# Fitting a minibinder to an aromatic site on a Streptomyces protein

How does a small helical protein cover a surface where aromatic rings sit beside charged groups? The rings call for close nonpolar packing, while the charges need polar partners or access to water. This is the problem posed by our target, a peptidoglycan-binding domain-containing protein from Streptomyces. All structures and binding outcomes here are computed, with no affinity measurements behind them.

Target sequence: MIMSSPRNWRRAAAATAVAAVAVGTFAGTSTVAVAAPAPTSSTAAPITAQAVENLGLTVRQAKGVQHRSRAFGYNPGTIDGYLGTNSWKAIQSSLKEHGRYSGAIDGIVGPETIKGLQSAMKEFWGYTGAIDGIAGEGTRAAFARYGSWCADLYGY

Starting binder, 67 residues: QEMNMTKEELIKIFDLFGEGDEESIEEALEIVKEKAADPEEIEKYVEKGGTYEAMEALAAQYREAEQ

The predicted pose of the binder on its target:
């Protein structure tokens, strides 16, 4: 029998990410990509904008968002109230799984990530603005409403 | 039907849906059937594999009941 697990969402997201890897075969071999020991991409950009981006959430609200992501089965990193790369990868993963985001799961808060967030908040959290990829006042207000609700739920 | 769900029950349901295995989902749905305002809405999402949407819809039902 097939066993369901919280990892099913992650596997689906990974499959989507693999599709983004494109078809380029290097007749070479070592596409092995053995686990990129990773280092470079996470530190390539300036730490300022890409390391933490709360979109105006307070620490309390951001803890709520992080906790909710963990409850959904994603790893947001430490629940510390600072939406860093791991927190944004968790958000991107959920958006991608539901067809609202098609970019890379890279933790970078760019226009496509914001469009995915706006789309979800328009459906569930009262965002009434355009899905334009710009985190304006309406986007931040809806995100704050979501964060407050999560923080209240989980006791932050 | 009236929403008769506590915060603790809501958190439990979210955790069970997040586990994602068949047994956990069935346990969550039993609570939903007894206590959610509109259990059929939640069940429809789960039947389509949309446990995330099920959780968001349940949250919306809970918010409406809080008034």
């Amino acid at each position: 029998m097939i066993m369901s697990s919280p990892r099913n969402w992650r596997r689906a997201a990974a499959a989507t990410a693999v599709a983004a890897v494109a078809v380029g075969t290097f007749a070479g071999t070592s596409t092995v990509a053995v686990a990129a020991p990773a280092p470079t991409s996470s530190t390539a950009a300036p730490i300022t904008a890409q390391a933490v981006e709360n979109l105006g959430l307070t620490v309390r609200q951001a803890k709520g968002v992080q906790h909710r992501s963990r409850a959904f089965g994603y790893n947001p990193g430490t629940i510390d109230g600072y939406l860093g790369t791991n927190s944004w990868k968790a958000i991107q993963s959920s958006l991608k799984e539901h067809g609202r985001y098609s970019g890379a799961i890279d933790g970078i808060v760019g226009p496509e990530t914001i469009k995915g967030l706006q789309s979800a908040m328009k459906e569930f959290w009262g965002y009434t603005g355009a899905i334009d990829g710009i985190a304006g006042e309406g986007t931040r207000a809806a995100f704050a409403r979501y964060g407050s609700w999560c923080a209240d739920l989980y006791g932050y | 039907q009236e929403m008769n769900m506590t915060k603790e029950e809501l958190i439990k349901i979210f955790d069970l849906f997040g586990e994602g295995d068949e047994e956990s989902i069935e346990e969550a749905l039993e609570i939903v059937k007894e206590k959610a305002a509109d259990p059929e809405e939640i069940e429809k999402y789960v039947e389509k594999g949309g446990t995330y949407e099920a959780m968001e819809a349940l949250a919306a039902q809970y918010r409406e009941a809080e008034q």

At the start, the binder's helix 1 lies against target R68, W149, L153 and Y154, and its helix 4 reaches from target F72 and H98 across to W125 and W149. Each step makes one or more swaps in the incumbent, the best design so far.

## Step 1: Y52H

Q: For predicted binding, is Y52H an upgrade or a downgrade?

A: A downgrade, so the starting design stays. In helix 4, binder Y52 rests against target F72, S94 and H98. Histidine gives up S94 but hydrogen-bonds to target Y74 and the F72 backbone, while binder E53 gains a salt bridge to target R100. These added polar contacts leave the decline unexplained.

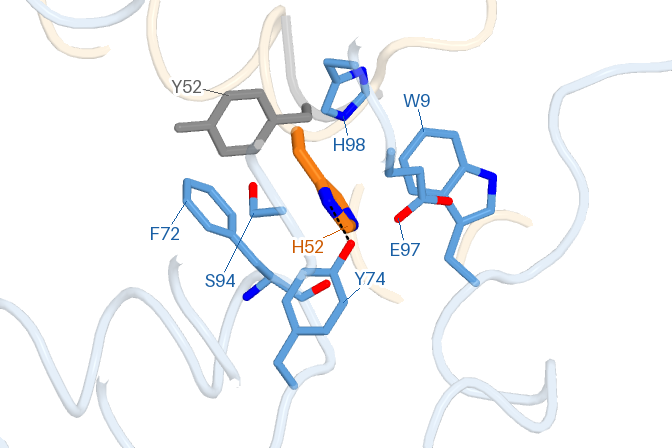
Y52H near target F72, Y74, S94 and H98, with the old side chain gray, the new one orange and target residues blue. Dashes in these pictures mark polar contacts in a single prediction; the text counts only contacts that most of the models share.

## Step 2: Y52L and E53D

Q: Are Y52L and E53D predicted to let the binder engage the target more strongly?

A: Yes, far more strongly, and both are carried forward. Binder L52 keeps the tyrosine's partners and adds target E97. Binder D53 preserves the hydrogen bond to target H98 and also meets F124. Smaller side chains may let helix 4 settle more comfortably, though neither swap can take the credit alone.

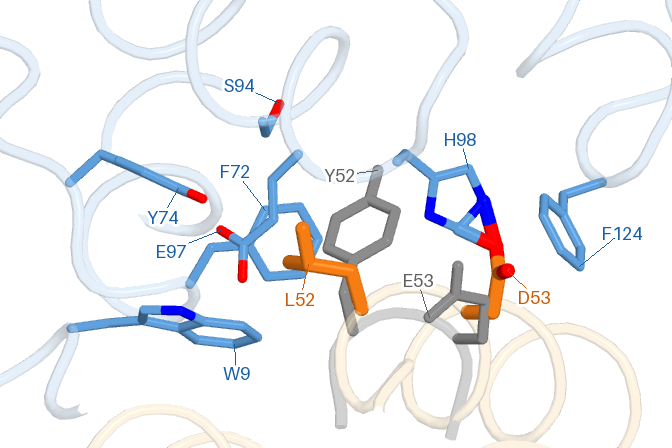
Y52L and E53D with target F72, S94, E97, H98 and F124.

## Step 3: E19K and Y45Q

Q: Would E19K with Y45Q make modelled binding worse or better?

A: Much worse, and the incumbent holds. Binder E19 in helix 1 only grazes target N8 and R10, as binder Y45 in helix 3 does target E123 and F124. The variant cannot be placed reliably. Putting a positive charge near an arginine could hurt, as could removing a ring, but such faint contacts settle little.

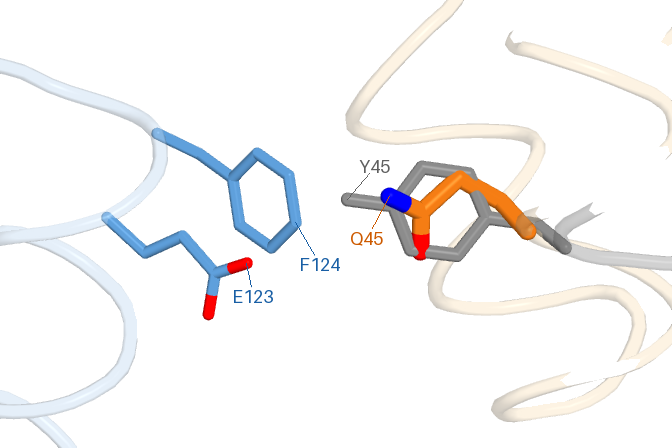
Y45Q beside target E123 and F124, with the variant laid onto the earlier design's pose.

## Step 4: I11F and F14N

Q: Is the I11F and F14N variant a computed upgrade or downgrade?

A: A large downgrade, so neither is kept. In helix 1, binder I11 nestles against target L153 and Y154, and binder F14 against target R68, W149 and L153. The swaps enlarge one nonpolar side chain and make the other small and polar, and no dependable binding arrangement emerges. Either could be responsible.

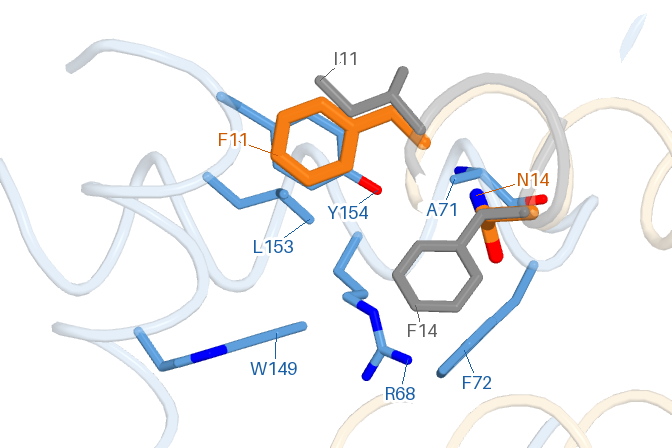
I11F and F14N overlaid on the earlier design's pose, near target R68, W149, L153 and Y154.

## Step 5: F14N

Q: Will F14N alone strengthen predicted binding?

A: No, it weakens it greatly, and F14 stays. This single swap is enough to leave the binder's placement uncertain. Asparagine's short amide probably cannot replace the broad face that phenylalanine offers to target R68, W149 and L153.

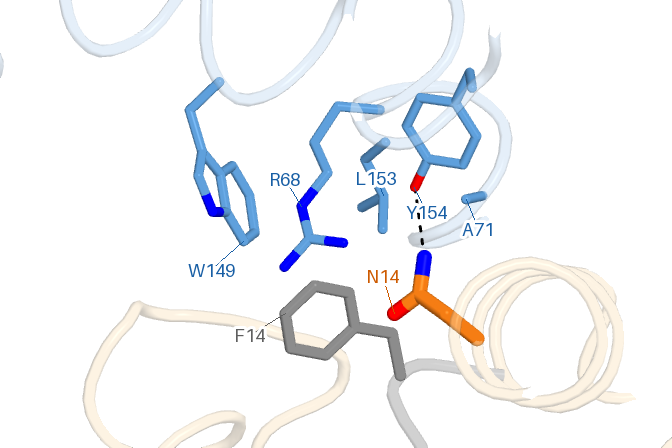
F14N among target R68, W149 and L153.

## Step 6: L52S

Q: Would L52S be expected to make this a worse binder or a better one?

A: Better, giving a new incumbent. Serine keeps leucine's contacts with target F72 and H98, loses S94, and hydrogen-bonds to target E97 and, through the backbone, to H98. A small hydroxyl plausibly suits this partly polar spot. The binder also repositions, bringing its I25 against target W9, so the benefit may not be wholly local.

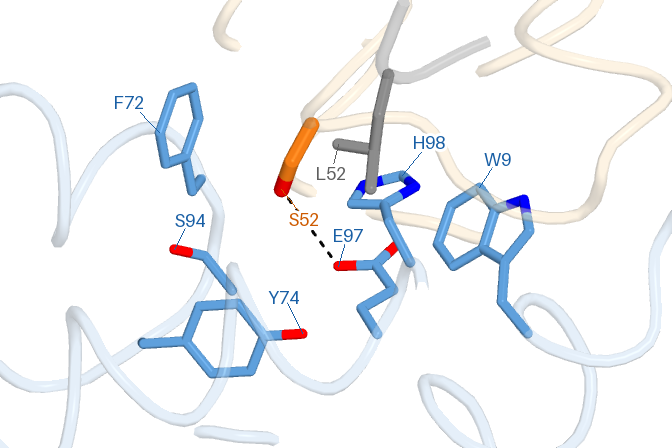
L52S with target W9, F72, S94, E97 and H98.

## Step 7: T51N and Y62F

Q: For modelled binding, do T51N and Y62F amount to an upgrade or a downgrade?

A: A steep downgrade, and both are dropped. Binder T51, in the loop before helix 4, has a backbone hydrogen bond with target E97, while binder Y62, farther along that helix, just brushes target W149. The variant has no trustworthy pose. Threonine may help shape the loop, but the loss of tyrosine's hydroxyl could also matter.

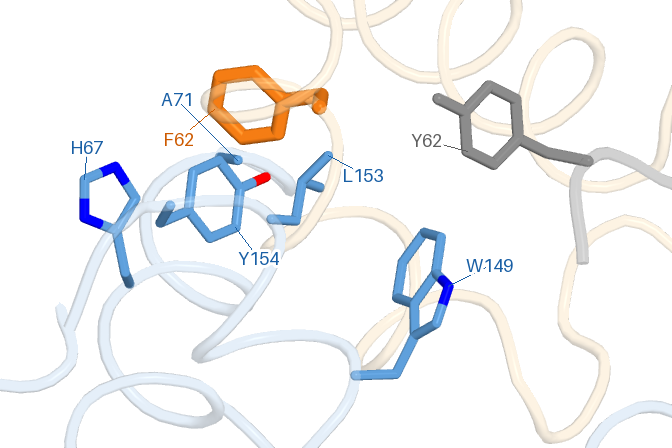
Y62F superimposed on the earlier design's pose, with target W149, L153 and Y154.

## Step 8: M55V

Q: Does M55V tighten the binder's computed hold on the target?

A: No, it loosens it considerably, so M55 remains. This helix 4 methionine lies against target F72 and has a backbone hydrogen bond with target R68. Valine still reaches F72, but the pose moves, the hydrogen bond disappears and binder E56 loses its own contact with that ring. A short, branched side chain probably adapts less well here, and valine is also less at home in helices.

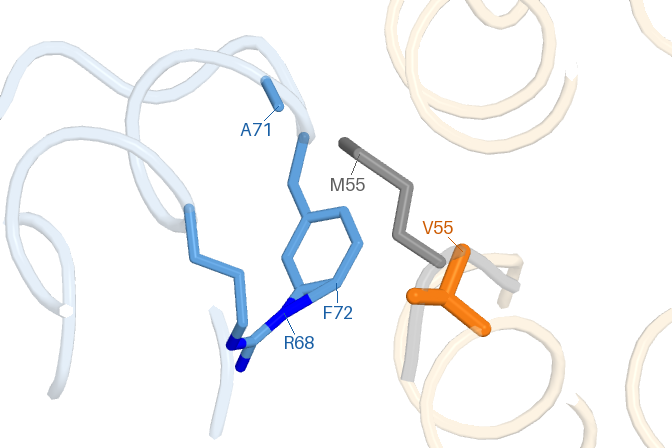
M55V beside target R68, A71 and F72.

## Step 9: G18Y

Q: Would G18Y leave predicted binding worse or better?

A: Far worse, and glycine is retained. Binder G18 in helix 1 skims target A71, F72 and G73. With tyrosine there, no convincing complex appears, which suggests that the proteins approach too closely to admit a large ring.

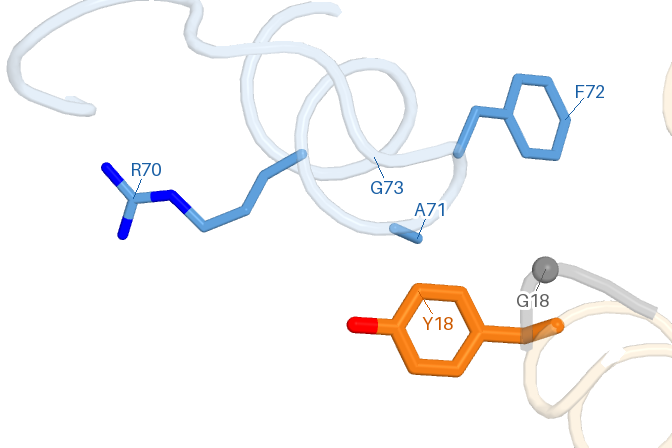
G18Y near target R70, A71, F72 and G73.

## Step 10: F14Y and A60F

Q: Is F14Y with A60F an upgrade or a downgrade in expected binding?

A: A major downgrade, leaving the incumbent in place. Binder Y14 hydrogen-bonds to target R68 but loses phenylalanine's contact with target W149. The binder shifts, breaking its M55 backbone bond to target R68 and its E56 contact with target F72. Binder position 60, in helix 4, only grazes target F124 either way. The added hydroxyl may disturb the fit, although this pair does not isolate it.

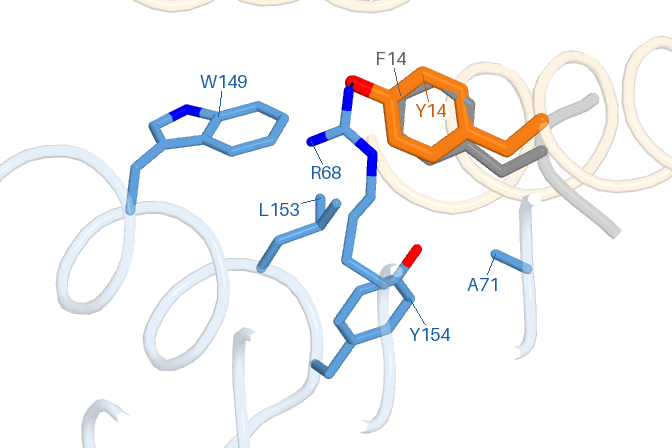
F14Y with target R68, W149 and L153.

## Step 11: I25R and A60K

Q: Will I25R and A60K let the modelled binder engage more strongly?

A: Yes, more strongly, and both join the incumbent. In helix 2, binder I25 leans on target W9, whereas R25 finds no lasting partner in the shifted pose. Binder K60 brushes target E123 as well as F124. Lysine might benefit from the nearby acid, but the contacts do not really explain the gain.

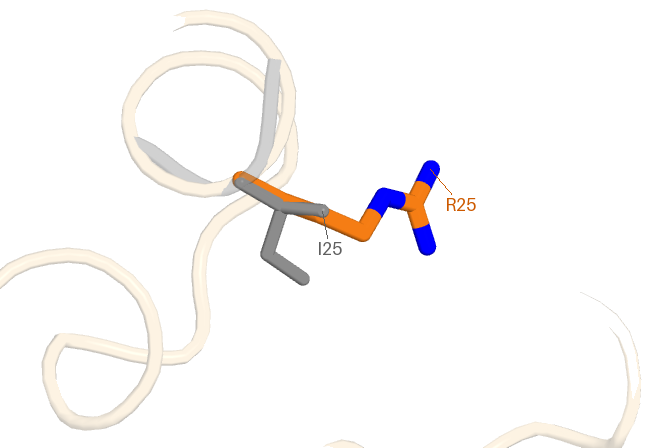
I25R with the old binder laid onto the new pose and no target residue near enough to draw.

## Step 12: L10V and I11V

Q: Would L10V and I11V make computed binding worse or better?

A: Much worse, so both are discarded. Binder L10 in helix 1 sits against target W149, which V10 scarcely reaches. Binder V11 still meets target L153 and Y154. New contacts from binder G50 to target H98 and binder A59 to target W125 do not compensate. Trimming both side chains probably leaves this nonpolar patch underfilled.

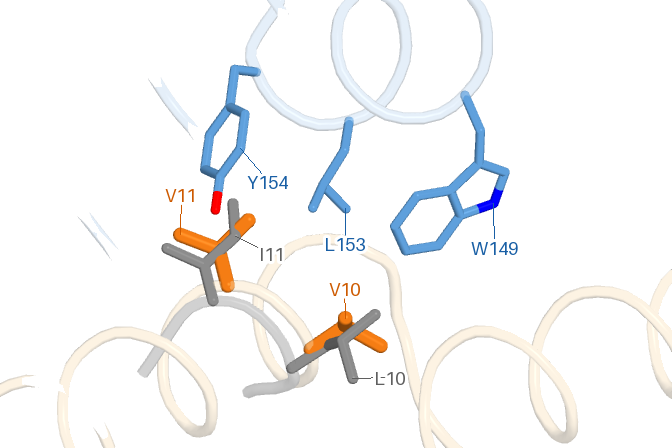
L10V and I11V beside target W149, L153 and Y154.

## Step 13: S52L

Q: For predicted binding, is S52L an upgrade or a downgrade?

A: A downgrade, so serine stays. Leucine touches target F72, E97 and H98 but lacks serine's hydrogen bonds. The binder moves, and although its F14 gains target F72, its T51 and D53 lose backbone hydrogen bonds to target E97 and H98. Together with step 6, this suggests that serine supports a small polar network.

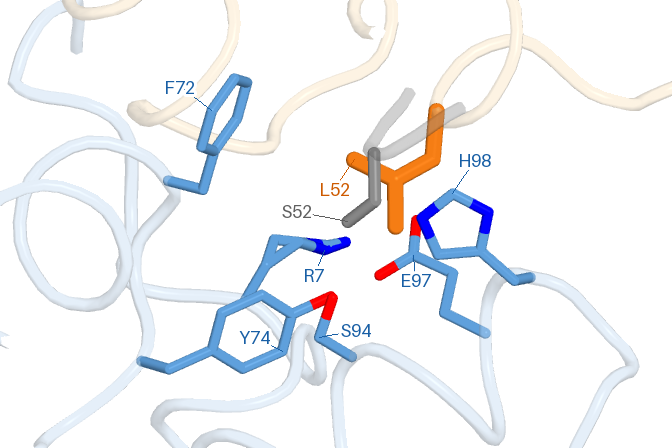
S52L near target F72, S94, E97 and H98.

## Step 14: D15I and Y62Q

Q: Are D15I and Y62Q expected to make the binder engage more strongly?

A: No, far less strongly, and neither is adopted. Binder D15 in helix 1 lightly touches target R10 and A71, and binder Y62 grazes target W149. Neither replacement holds a steady contact. Binder I11 also loses target Y154, though binder S52 gains a hydrogen bond to target H98. Lost attraction to R10 or altered packing within the binder might contribute, but the cause is unclear.

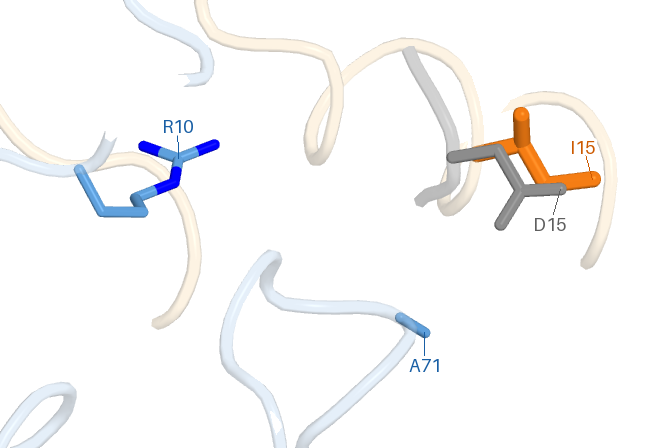
D15I with target R10 and A71.

## Step 15: A59F and Y62R

Q: Would A59F with Y62R be worse or better for modelled binding?

A: Far worse, and the incumbent stands. Binder A59 in helix 4 sets its methyl group against target W149, which binder Y62 only skims. The variant's position on the target is unresolved. Phenylalanine may crowd the tryptophan, although the arginine could share the blame.

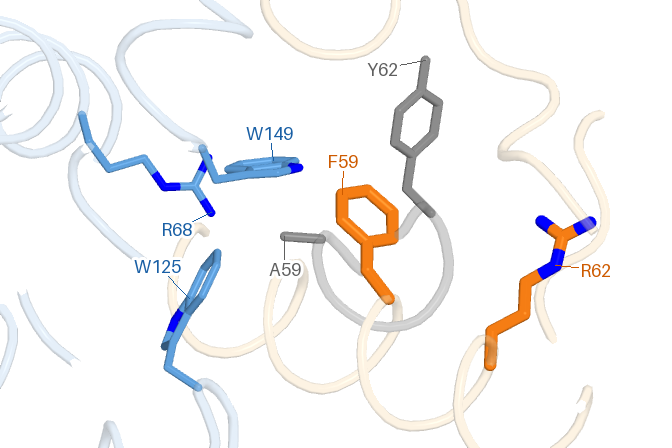
A59F and Y62R laid onto the earlier design's pose, near target R68, W125 and W149.

## Step 16: E19L and A59Q

Q: Is the E19L and A59Q variant a predicted upgrade or downgrade?

A: A large downgrade, so neither is carried forward. Binder L19 trades glutamate's hydrogen bond with target N8 for a faint contact with R11. Binder Q59 keeps target W149, adds W125 and hydrogen-bonds to R68. Elsewhere, binder F14 loses target W149, and binder T51 and S52 lose their bonds to target E97, with the serine bonding to target S94 instead. The local gains seem to cost the wider fit.

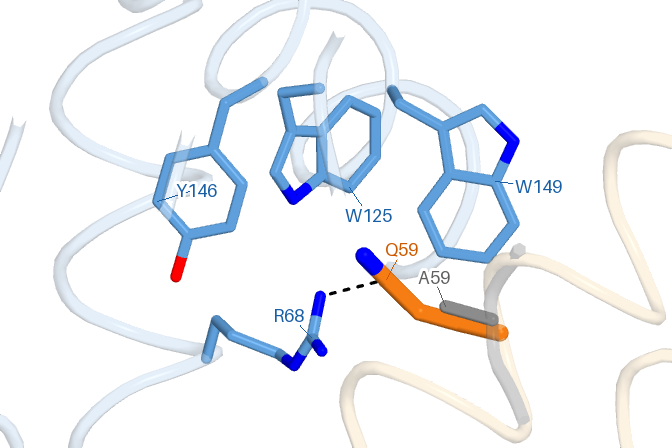
A59Q among target R68, W125, Y146 and W149.

## What the predictions favor

The best design overall is the incumbent from step 11. It differs from the start by I25R, Y52S, E53D and A60K, and is predicted to bind far better, with a confidently modelled interface.

Final sequence: QEMNMTKEELIKIFDLFGEGDEESREEALEIVKEKAADPEEIEKYVEKGGTSDAMEALAKQYREAEQ

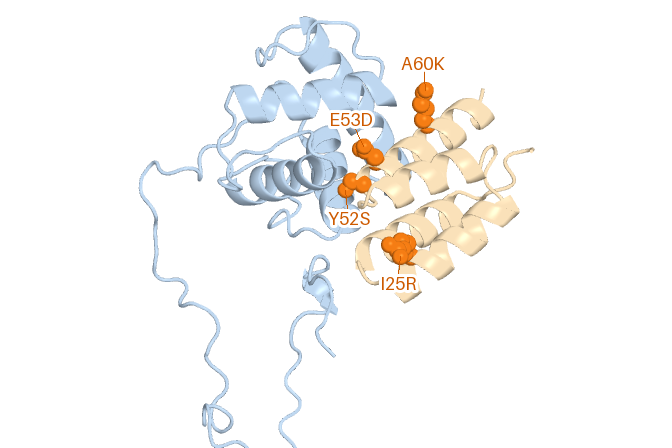
The whole final complex, with the target pale blue, the binder pale orange and side chains that differ from the start as orange spheres.

On binder helix 1, the predictions favor nonpolar L10, I11 and F14 covering target W149, L153 and Y154, with the clearest evidence for the phenylalanine. Glycine suits binder position 18 far better than tyrosine does.

On binder helix 4, they favor a small hydrogen-bonding serine at 52 beside target E97 and H98, and a flexible methionine at 55 against target F72. Binder D53 forms a salt bridge with target R100, though it also lies near the like charge of target E123. Binder E56 pairs with target R68, and binder R63 rests on target W125 and W149, but neither is varied. Support for binder R25, D53 and K60, and for keeping A59 small, comes only from paired swaps.

The predictions argue against trimming the nonpolar side chains or adding bulk where the proteins come close. Every variant that replaces binder Y62 also fares poorly, though always alongside another swap. An extra hydrogen bond is no guarantee of better predicted binding, so judge each one by what happens to the fit around it.